Interviewer: What chemical problem does this site pose?

Designer: The target is a type III secretion system chaperone from Betaproteobacteria. Its site is a greasy strip of helix and strand residues, edged by both positive and negative charges. A binder has to fill the first and pair with the second. Every structure and every outcome here is computed, not measured, so any effect on binding is a forecast from models.

Interviewer: These are the sequences.

Target: MNTLPIPTGLAELSTKIAVDLSEWATFGRVDLRVDAYPRVILRRGAAGRIEFELHLGALPRLGGEREQLLDRIMLRVTAGAPLRGAAPVLSADGEQLLLQALVRDEHGAALERALEDFLNEADYWTALLRGRV

Starting minibinder: STLREFVRSSPLYNRDEILALLDELEEVDDSPDADSPEGRLRRRELAMNIAGLLARNGGPEPEHFRELFRQ

Folding the sequences together gives this model.
């Protein structure tokens, strides 16, 4: 038995991009492919809400470069994270910077809007990771 | 700390995970190597992940971010 029905926003999104609705219904997880972006992982989180995740890129392995990048990230998180819907985190092995967000409204067009906002945030953090901001 | 009290008293998504990370952060801060380059890096990594988990809950108060990123 599936743990989540298919949200109406996900069904609607599937008319615009490839979405494996059966995989969502079975595992509570599906990958989305949006043009030039890394894949976006959708998963059912605790309390039954959809979460977005995207891999922003590998972190420097050298301690000095890694520290400098983490300091820049923490500065931006402190200055603006309460106003943003998404936040960067480290992968479990510490090798990757991830972007994660909790979807608040998964109905109708709201899910697509949340995805668009998430990808805009990914552009911001990708630029930061690459030293452009 | 005010952050730990906030996390304990709030219906946060992944509260137990946040509390476990806060325990690990305290262990790093209490370590004799807390001010070493390795200790400072580990603290930064923990603080960033805690902040991310908190932000997914709709964003905690600025004082909680300041507590995480202090020093």
């Amino acid at each position: 038995m599936n743990t989540l029905p298919i949200p109406t926003g996900l069904a609607e999104l599937s008319t615009k991009i490839a979405v494996d609705l059966s995989e969502w219904a079975t595992f509570g997880r599906v990958d989305l492919r949006v043009d030039a972006y890394p894949r976006v992982i959708l998963r059912r989180g605790a309390a039954g809400r959809i979460e977005f995740e995207l891999h922003l890129g590998a972190l420097p392995r050298l301690g000095g470069e890694r520290e400098q990048l983490l300091d820049r990230i923490m500065l931006r998180v402190t200055a603006g994270a309460p106003l943003r819907g998404a936040a960067p985190v480290l992968s479990a092995d510490g090798e990757q910077l991830l972007l994660q967000a909790l979807v608040r409204d998964e109905h109708g067009a709201a899910l697509e809007r949340a995805l668009e906002d998430f990808l805009n945030e990914a552009d911001y953090w990708t630029a930061l990771l690459r030293g452009r901001v | 700390s005010t952050l730990r009290e906030f996390v304990r008293s709030s219906p946060l998504y992944n509260r137990d995970e946040i509390l476990a990370l806060l325990d690990e952060l305290e262990e790093v801060d209490d370590s004799p190597d807390a001010d070493s380059p390795e200790g400072r890096l580990r603290r930064r990594e923990l603080a960033m992940n805690i902040a991310g988990l908190l932000a997914r809950n709709g964003g905690p108060e600025p004082e909680h971010f300041r507590e995480l990123f202090r020093q």

The starting minibinder is the first parent, and a swap stays only if its design becomes the new parent. Take binder residue Arg44, in helix 3. What does tyrosine in place of Arg44 do?

Designer: It is predicted to weaken binding. In the parent, Arg44 pairs with the target's Asp71 and lies against Leu70 and Met74. The model can't place Tyr44 reliably. Tyrosine has no positive charge to offer Asp71, which probably explains the drop.

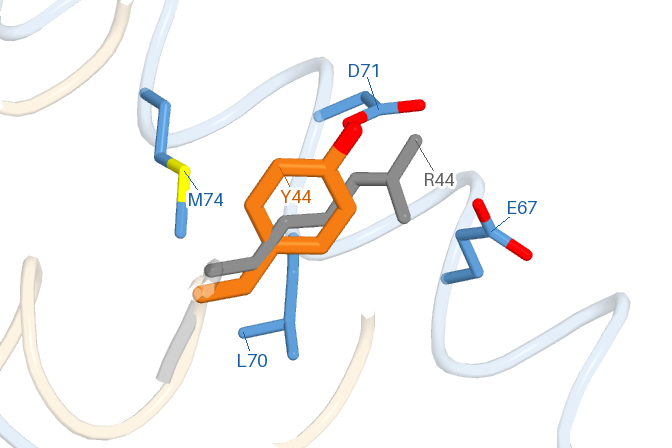
Close-up of tyrosine (orange) in place of the binder's Arg44 (gray), with target residues Glu67, Leu70, Asp71 and Met74 in blue. Each close-up shows one of several predicted models, with close polar atoms joined by dashes; some don't hold up in repeat predictions, and the text doesn't count them.

Interviewer: And phenylalanine in place of Arg44, in that same parent?

Designer: This design also ranks lower. Phe44 could suit the greasy neighbors, but it too is uncharged, so the pairing with Asp71 has no replacement. That is an inference, because its modelled position is uncertain.

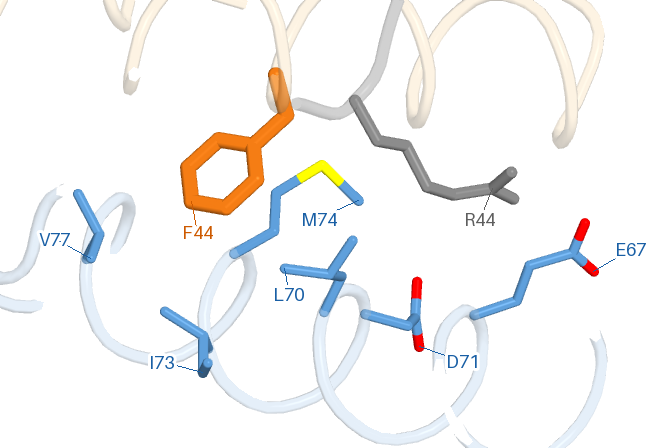
Close-up of phenylalanine in place of the binder's Arg44, with target residues Glu67, Leu70, Asp71, Ile73, Met74 and Val77.

Interviewer: Tyr13 sits in a binder loop. What about aspartate in place of Tyr13?

Designer: The design ranks level with the parent, which stays. Tyr13 hydrogen-bonds to the target's Glu51 and to the backbone of Ala46, while Asp13 only rests against Ala47. The contacts don't explain why losing those bonds costs nothing.

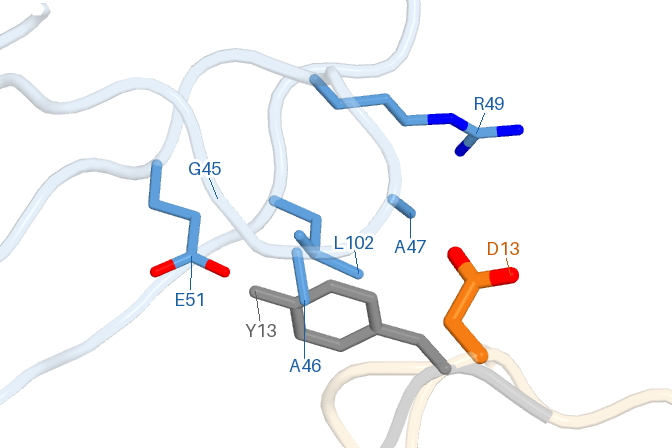
Close-up of aspartate in place of the binder's Tyr13, with target residues Gly45, Ala46, Ala47, Arg49, Glu51 and Leu102.

Interviewer: Now three swaps together: asparagine in place of Glu45 and tyrosine in place of Asn49, both in helix 3, and histidine in place of Phe65 in helix 4.

Designer: Together they are predicted to impair binding. The parent's Glu45 pairs with the target's Arg66, Asn49 hydrogen-bonds to the backbone of Leu90, and Phe65 covers Thr78 and Ala81. None of the replacements has a dependable position. Asparagine's lack of charge may contribute, but the design can't separate the three.

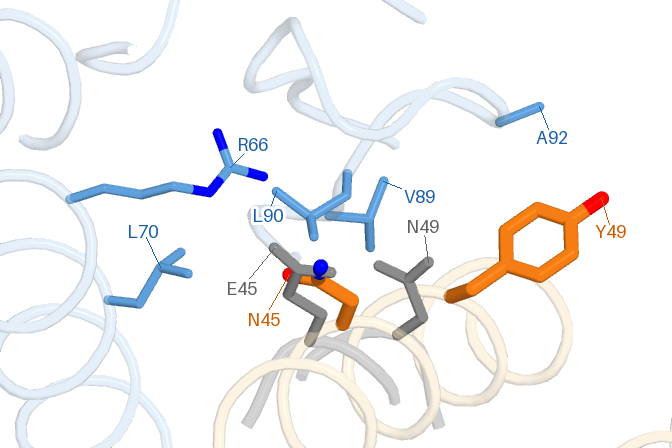
Close-up of asparagine in place of Glu45 and tyrosine in place of Asn49 on the binder, with target residues Arg66, Leu70, Val89, Leu90 and Ala92.

Interviewer: What if leucine in place of Glu45 is the only swap?

Designer: It underperforms the parent in silico. Glu45 touches the target's Leu70 and Leu90 as well as pairing with Arg66. Leucine might suit the two leucines, but it can't answer Arg66's charge, the likely reason for the loss. Its own placement is unclear.

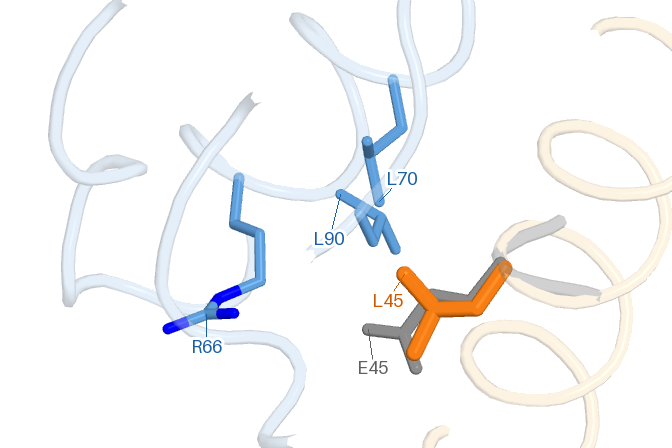
Close-up of leucine in place of the binder's Glu45, with target residues Arg66, Leu70 and Leu90.

Interviewer: One turn earlier in helix 3 is Leu41. How does phenylalanine in place of Leu41 fare?

Designer: The predicted effect is negative. Leu41 lies against the target's Arg66 and Glu67, and the model finds no trustworthy position for Phe41. The larger aromatic ring may simply be too bulky here.

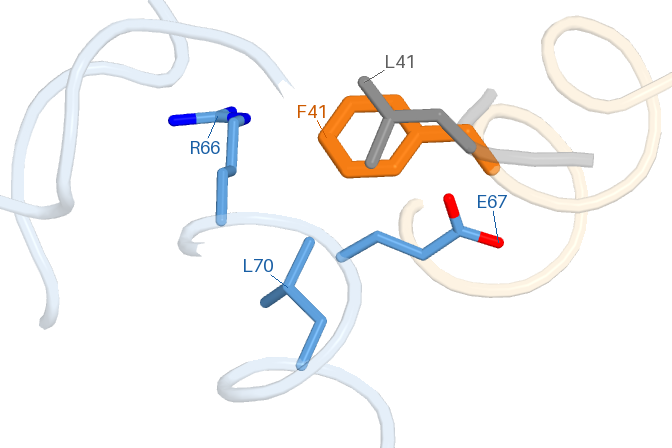
Close-up of phenylalanine in place of the binder's Leu41, with target residues Arg66, Glu67 and Leu70.

Interviewer: Near the end of helix 3, consider proline in place of Arg56.

Designer: That design ranks lower than the parent. Arg56 forms a salt bridge with the target's Glu51 and a hydrogen bond with Gln100. Proline's small, uncharged side chain can't supply that charge pair, which plausibly accounts for the result, though its pose is unreliable.

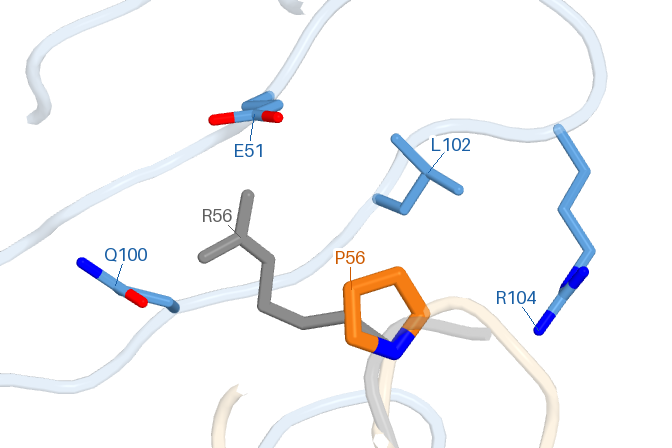
Close-up of proline in place of the binder's Arg56, laid onto the parent's pose, with target residues Glu51, Gln100, Leu102 and Arg104.

Interviewer: Back at position 41, what does valine in place of Leu41 do?

Designer: It outperforms the parent in silico, so Val41 is carried forward. Valine keeps the contacts with the target's Arg66 and Glu67 and adds one with Gly63. A smaller greasy side chain may fit this spot more closely.

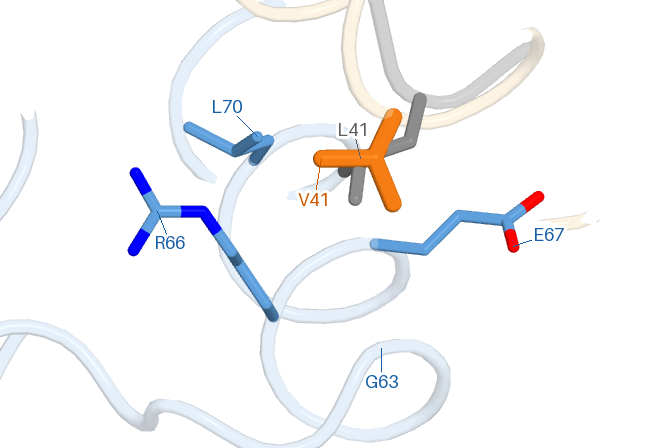
Close-up of valine in place of the binder's Leu41, with target residues Gly63, Arg66, Glu67 and Leu70.

Interviewer: With Val41 in the parent, three helix 3 swaps arrive together: tryptophan in place of Ala47, tryptophan in place of Asn49, and histidine in place of Arg56.

Designer: The design ranks far lower. Ala47 only grazes the target's Met74, whereas Asn49 bonds to Leu90's backbone and Arg56 pairs with Glu51. None of the new side chains settles convincingly. Two bulky tryptophans may crowd the interface, but no single swap can be blamed.

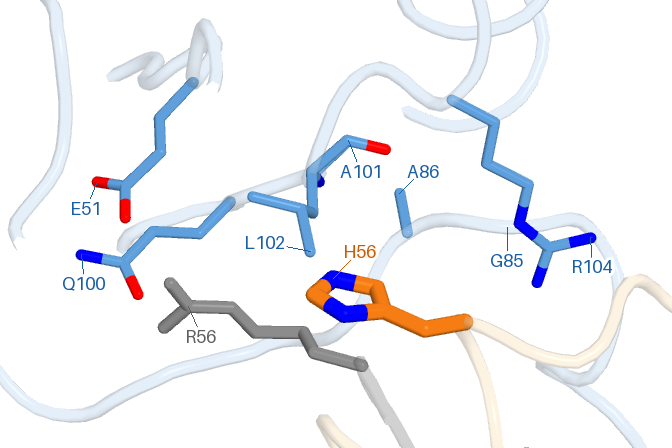
Close-up of histidine in place of the binder's Arg56, with target residues Glu51, Gly85, Ala86, Gln100, Ala101, Leu102 and Arg104.

Interviewer: What about arginine in place of Glu45?

Designer: It is predicted to weaken binding by a large margin. Glu45 pairs with the target's Arg66, and arginine puts a second positive charge beside it. Repulsion is the likely cause, even though Arg45 itself isn't confidently placed.

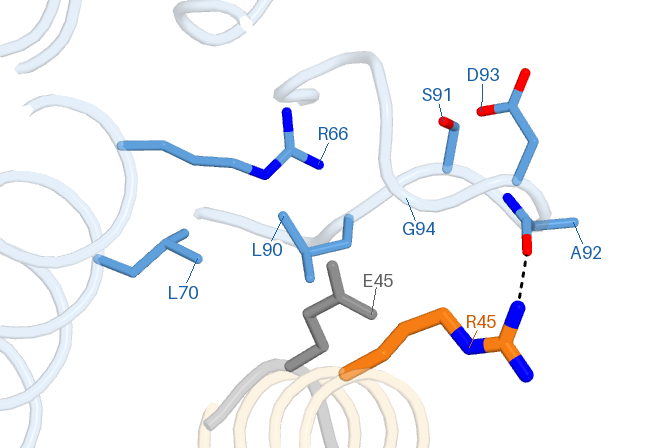
Close-up of arginine in place of the binder's Glu45, with target residues Arg66, Leu70, Leu90, Ser91, Ala92, Asp93 and Gly94.

Interviewer: Another group: serine in place of Ala55, glutamine in place of Arg56, and alanine in place of Phe65.

Designer: The combined effect is predicted to be negative. Ser55 makes only glancing contacts, and Ala65 still touches the target's Thr78. At position 56, the links to Glu51 and Gln100 give way to a hydrogen bond from the binder's backbone to Arg104. Tyr13 and Val41 also lose contacts. Uncharged glutamine can't replace the salt bridge, a possible factor, but the swaps aren't separated.

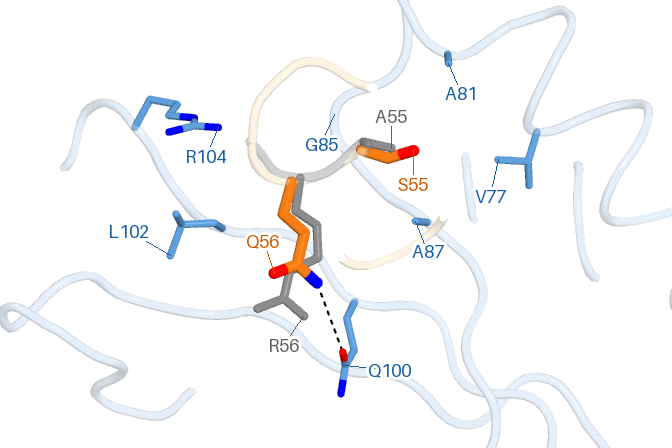
Close-up of glutamine in place of Arg56 and serine in place of Ala55 on the binder, with target residues Val77, Ala81, Gly85, Ala87, Gln100, Leu102 and Arg104.

Interviewer: And lysine in place of Glu45?

Designer: It falls far below the parent in the predicted ranking. As with arginine, a positive side chain replaces the negative partner of the target's Arg66, so like charges probably repel. The position of Lys45 is uncertain too.

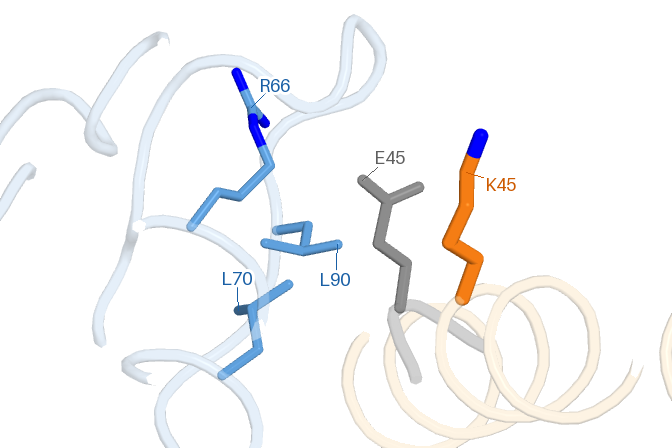
Close-up of lysine in place of the binder's Glu45, with target residues Arg66, Leu70 and Leu90.

Interviewer: Asn14 is in the loop beside Tyr13. What happens with threonine in place of Asn14?

Designer: The predicted ranking is essentially unchanged, and the parent stays. Neither Asn14 nor Thr14 holds a lasting contact with the target, which fits a position that matters little to binding.

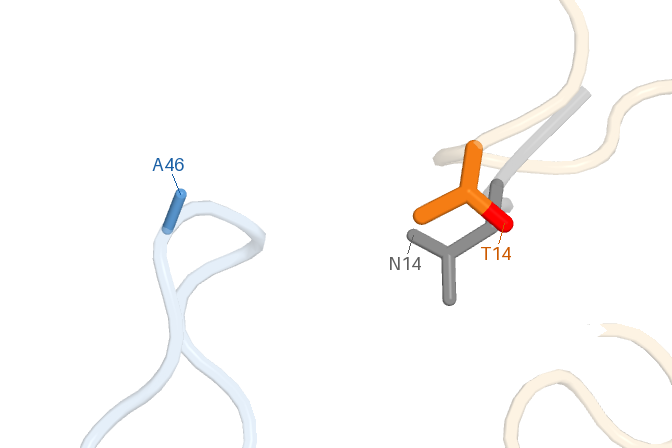
Close-up of threonine in place of the binder's Asn14, with target residue Ala46.

Interviewer: Met48 faces the greasy strip from helix 3. How about isoleucine in place of Met48?

Designer: It is predicted to improve binding by a large margin, and Ile48 joins Val41 in the parent. The swap gives up contacts with the target's Val89 and Leu97, keeps Leu70, Ile73 and Leu90, and gains Met74. Tyr13 also gains a hydrogen bond to Arg49, and Asn49 now touches Val89. Isoleucine's compact, greasy shape may suit the strip better.

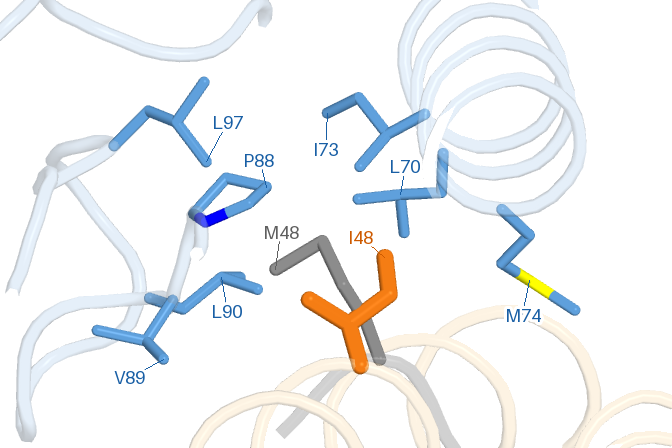
Close-up of isoleucine in place of the binder's Met48, with target residues Leu70, Ile73, Met74, Pro88, Val89, Leu90 and Leu97.

Interviewer: In this parent, what does isoleucine in place of Val41 do?

Designer: It ranks about even, so Val41 stays. Ile41 touches the target's Gly63 and Glu67, where Val41 touches Arg66 and Glu67. The two are similar greasy side chains, which probably explains the tie.

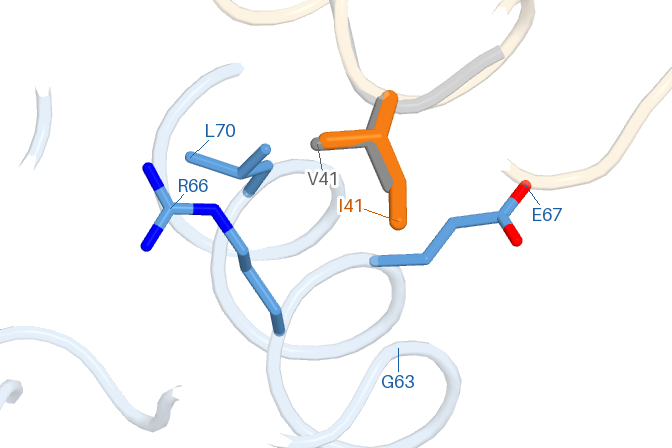
Close-up of isoleucine in place of the binder's Val41, with target residues Gly63, Arg66, Glu67 and Leu70.

Interviewer: On helix 4, consider methionine in place of Phe69.

Designer: This design underperforms badly in silico. Phe69 covers the target's Met74 and Val77, but Met69 keeps only Met74. Contacts made by Tyr13 and Asn49 disappear as well. Losing the broad aromatic ring is a likely part of the cause.

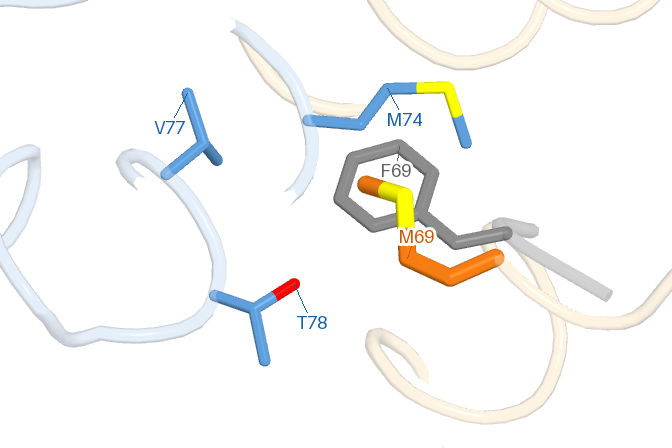
Close-up of methionine in place of the binder's Phe69, with target residues Met74, Val77 and Thr78.

Interviewer: Three helix 3 swaps together: lysine in place of Arg40, aspartate in place of Arg44, and arginine in place of Asn49.

Designer: The design ranks far lower. Arg40 pairs with the target's Glu67, Arg44 with both Glu67 and Asp71, and Asn49 bonds to Leu90's backbone. The new side chains have no reliable positions. Asp44 would bring a negative charge to two others, a plausible source of harm, though the swaps aren't tested apart.

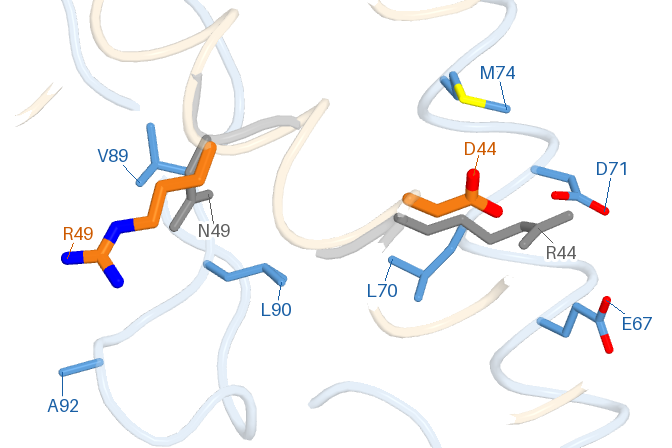
Close-up of aspartate in place of Arg44 and arginine in place of Asn49 on the binder, with target residues Glu67, Leu70, Asp71, Met74, Val89, Leu90 and Ala92.

Interviewer: And isoleucine in place of Val41, lysine in place of Arg44, and leucine in place of Phe65, as one design?

Designer: It is predicted to strengthen binding, and all three swaps carry forward. Lys44 keeps both salt bridges, to the target's Glu67 and Asp71, and Leu65 keeps Val77 and Thr78. The binder's Gln71 gains a hydrogen bond to Thr78. Ile41 alone ranks level in this same parent, so the gain probably needs Lys44, Leu65 or the combination. The contacts don't say which.

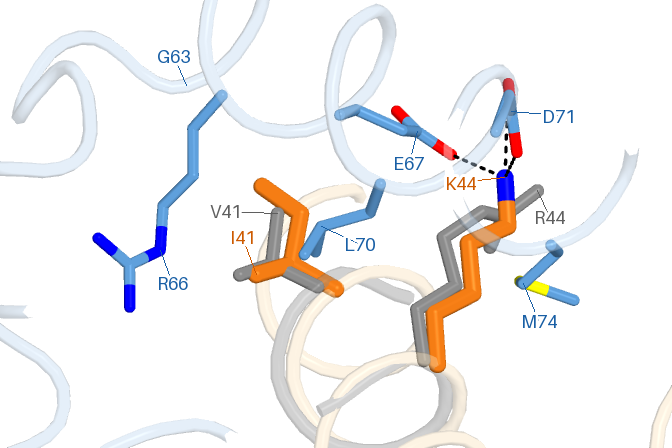
Close-up of lysine in place of Arg44 and isoleucine in place of Val41 on the binder, with target residues Gly63, Arg66, Glu67, Leu70, Asp71 and Met74.

Interviewer: Which design ranks highest overall?

Designer: That one, with Ile41, Lys44, Ile48 and Leu65. It ranks far above the starting minibinder in the predictions.

Best design: STLREFVRSSPLYNRDEILALLDELEEVDDSPDADSPEGRIRRKELAINIAGLLARNGGPEPEHLRELFRQ

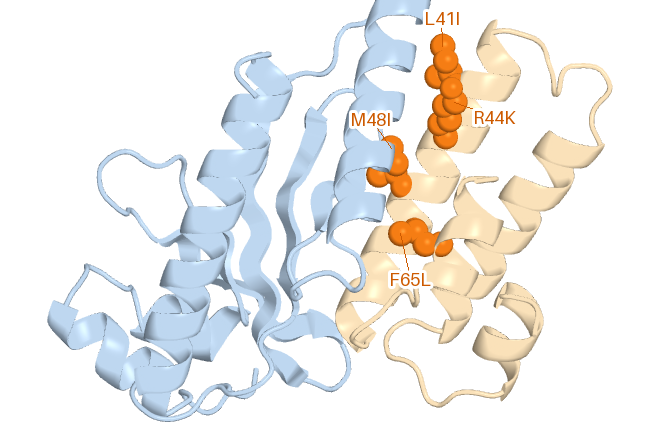
The whole final complex, with the target in pale blue, the binder in pale orange, and side chains that differ from the start as orange spheres.

Interviewer: So what does this target want from a binder?

Designer: The predictions favor matching its charges first. Position 44 needs a positive side chain, arginine or lysine, facing the target's Glu67 and Asp71. Position 45 needs glutamate for Arg66, and positive replacements there do the most harm. Arg56, facing Glu51, is also worth keeping: proline alone ranks lower, while histidine and glutamine appear only in losing groups.

The greasy strip favors isoleucine at 48 and phenylalanine at 69. Position 41 favors valine or isoleucine over leucine, and phenylalanine is best avoided. Position 65 accepts leucine within the best design, while histidine and alanine there appear only in losing groups. Asn49 looks worth keeping for its bond to Leu90's backbone, but its replacements are never tested alone. Position 14 seems free to vary. Position 13 tolerates aspartate in the starting design, but that swap is untested now that Tyr13 bonds to Arg49.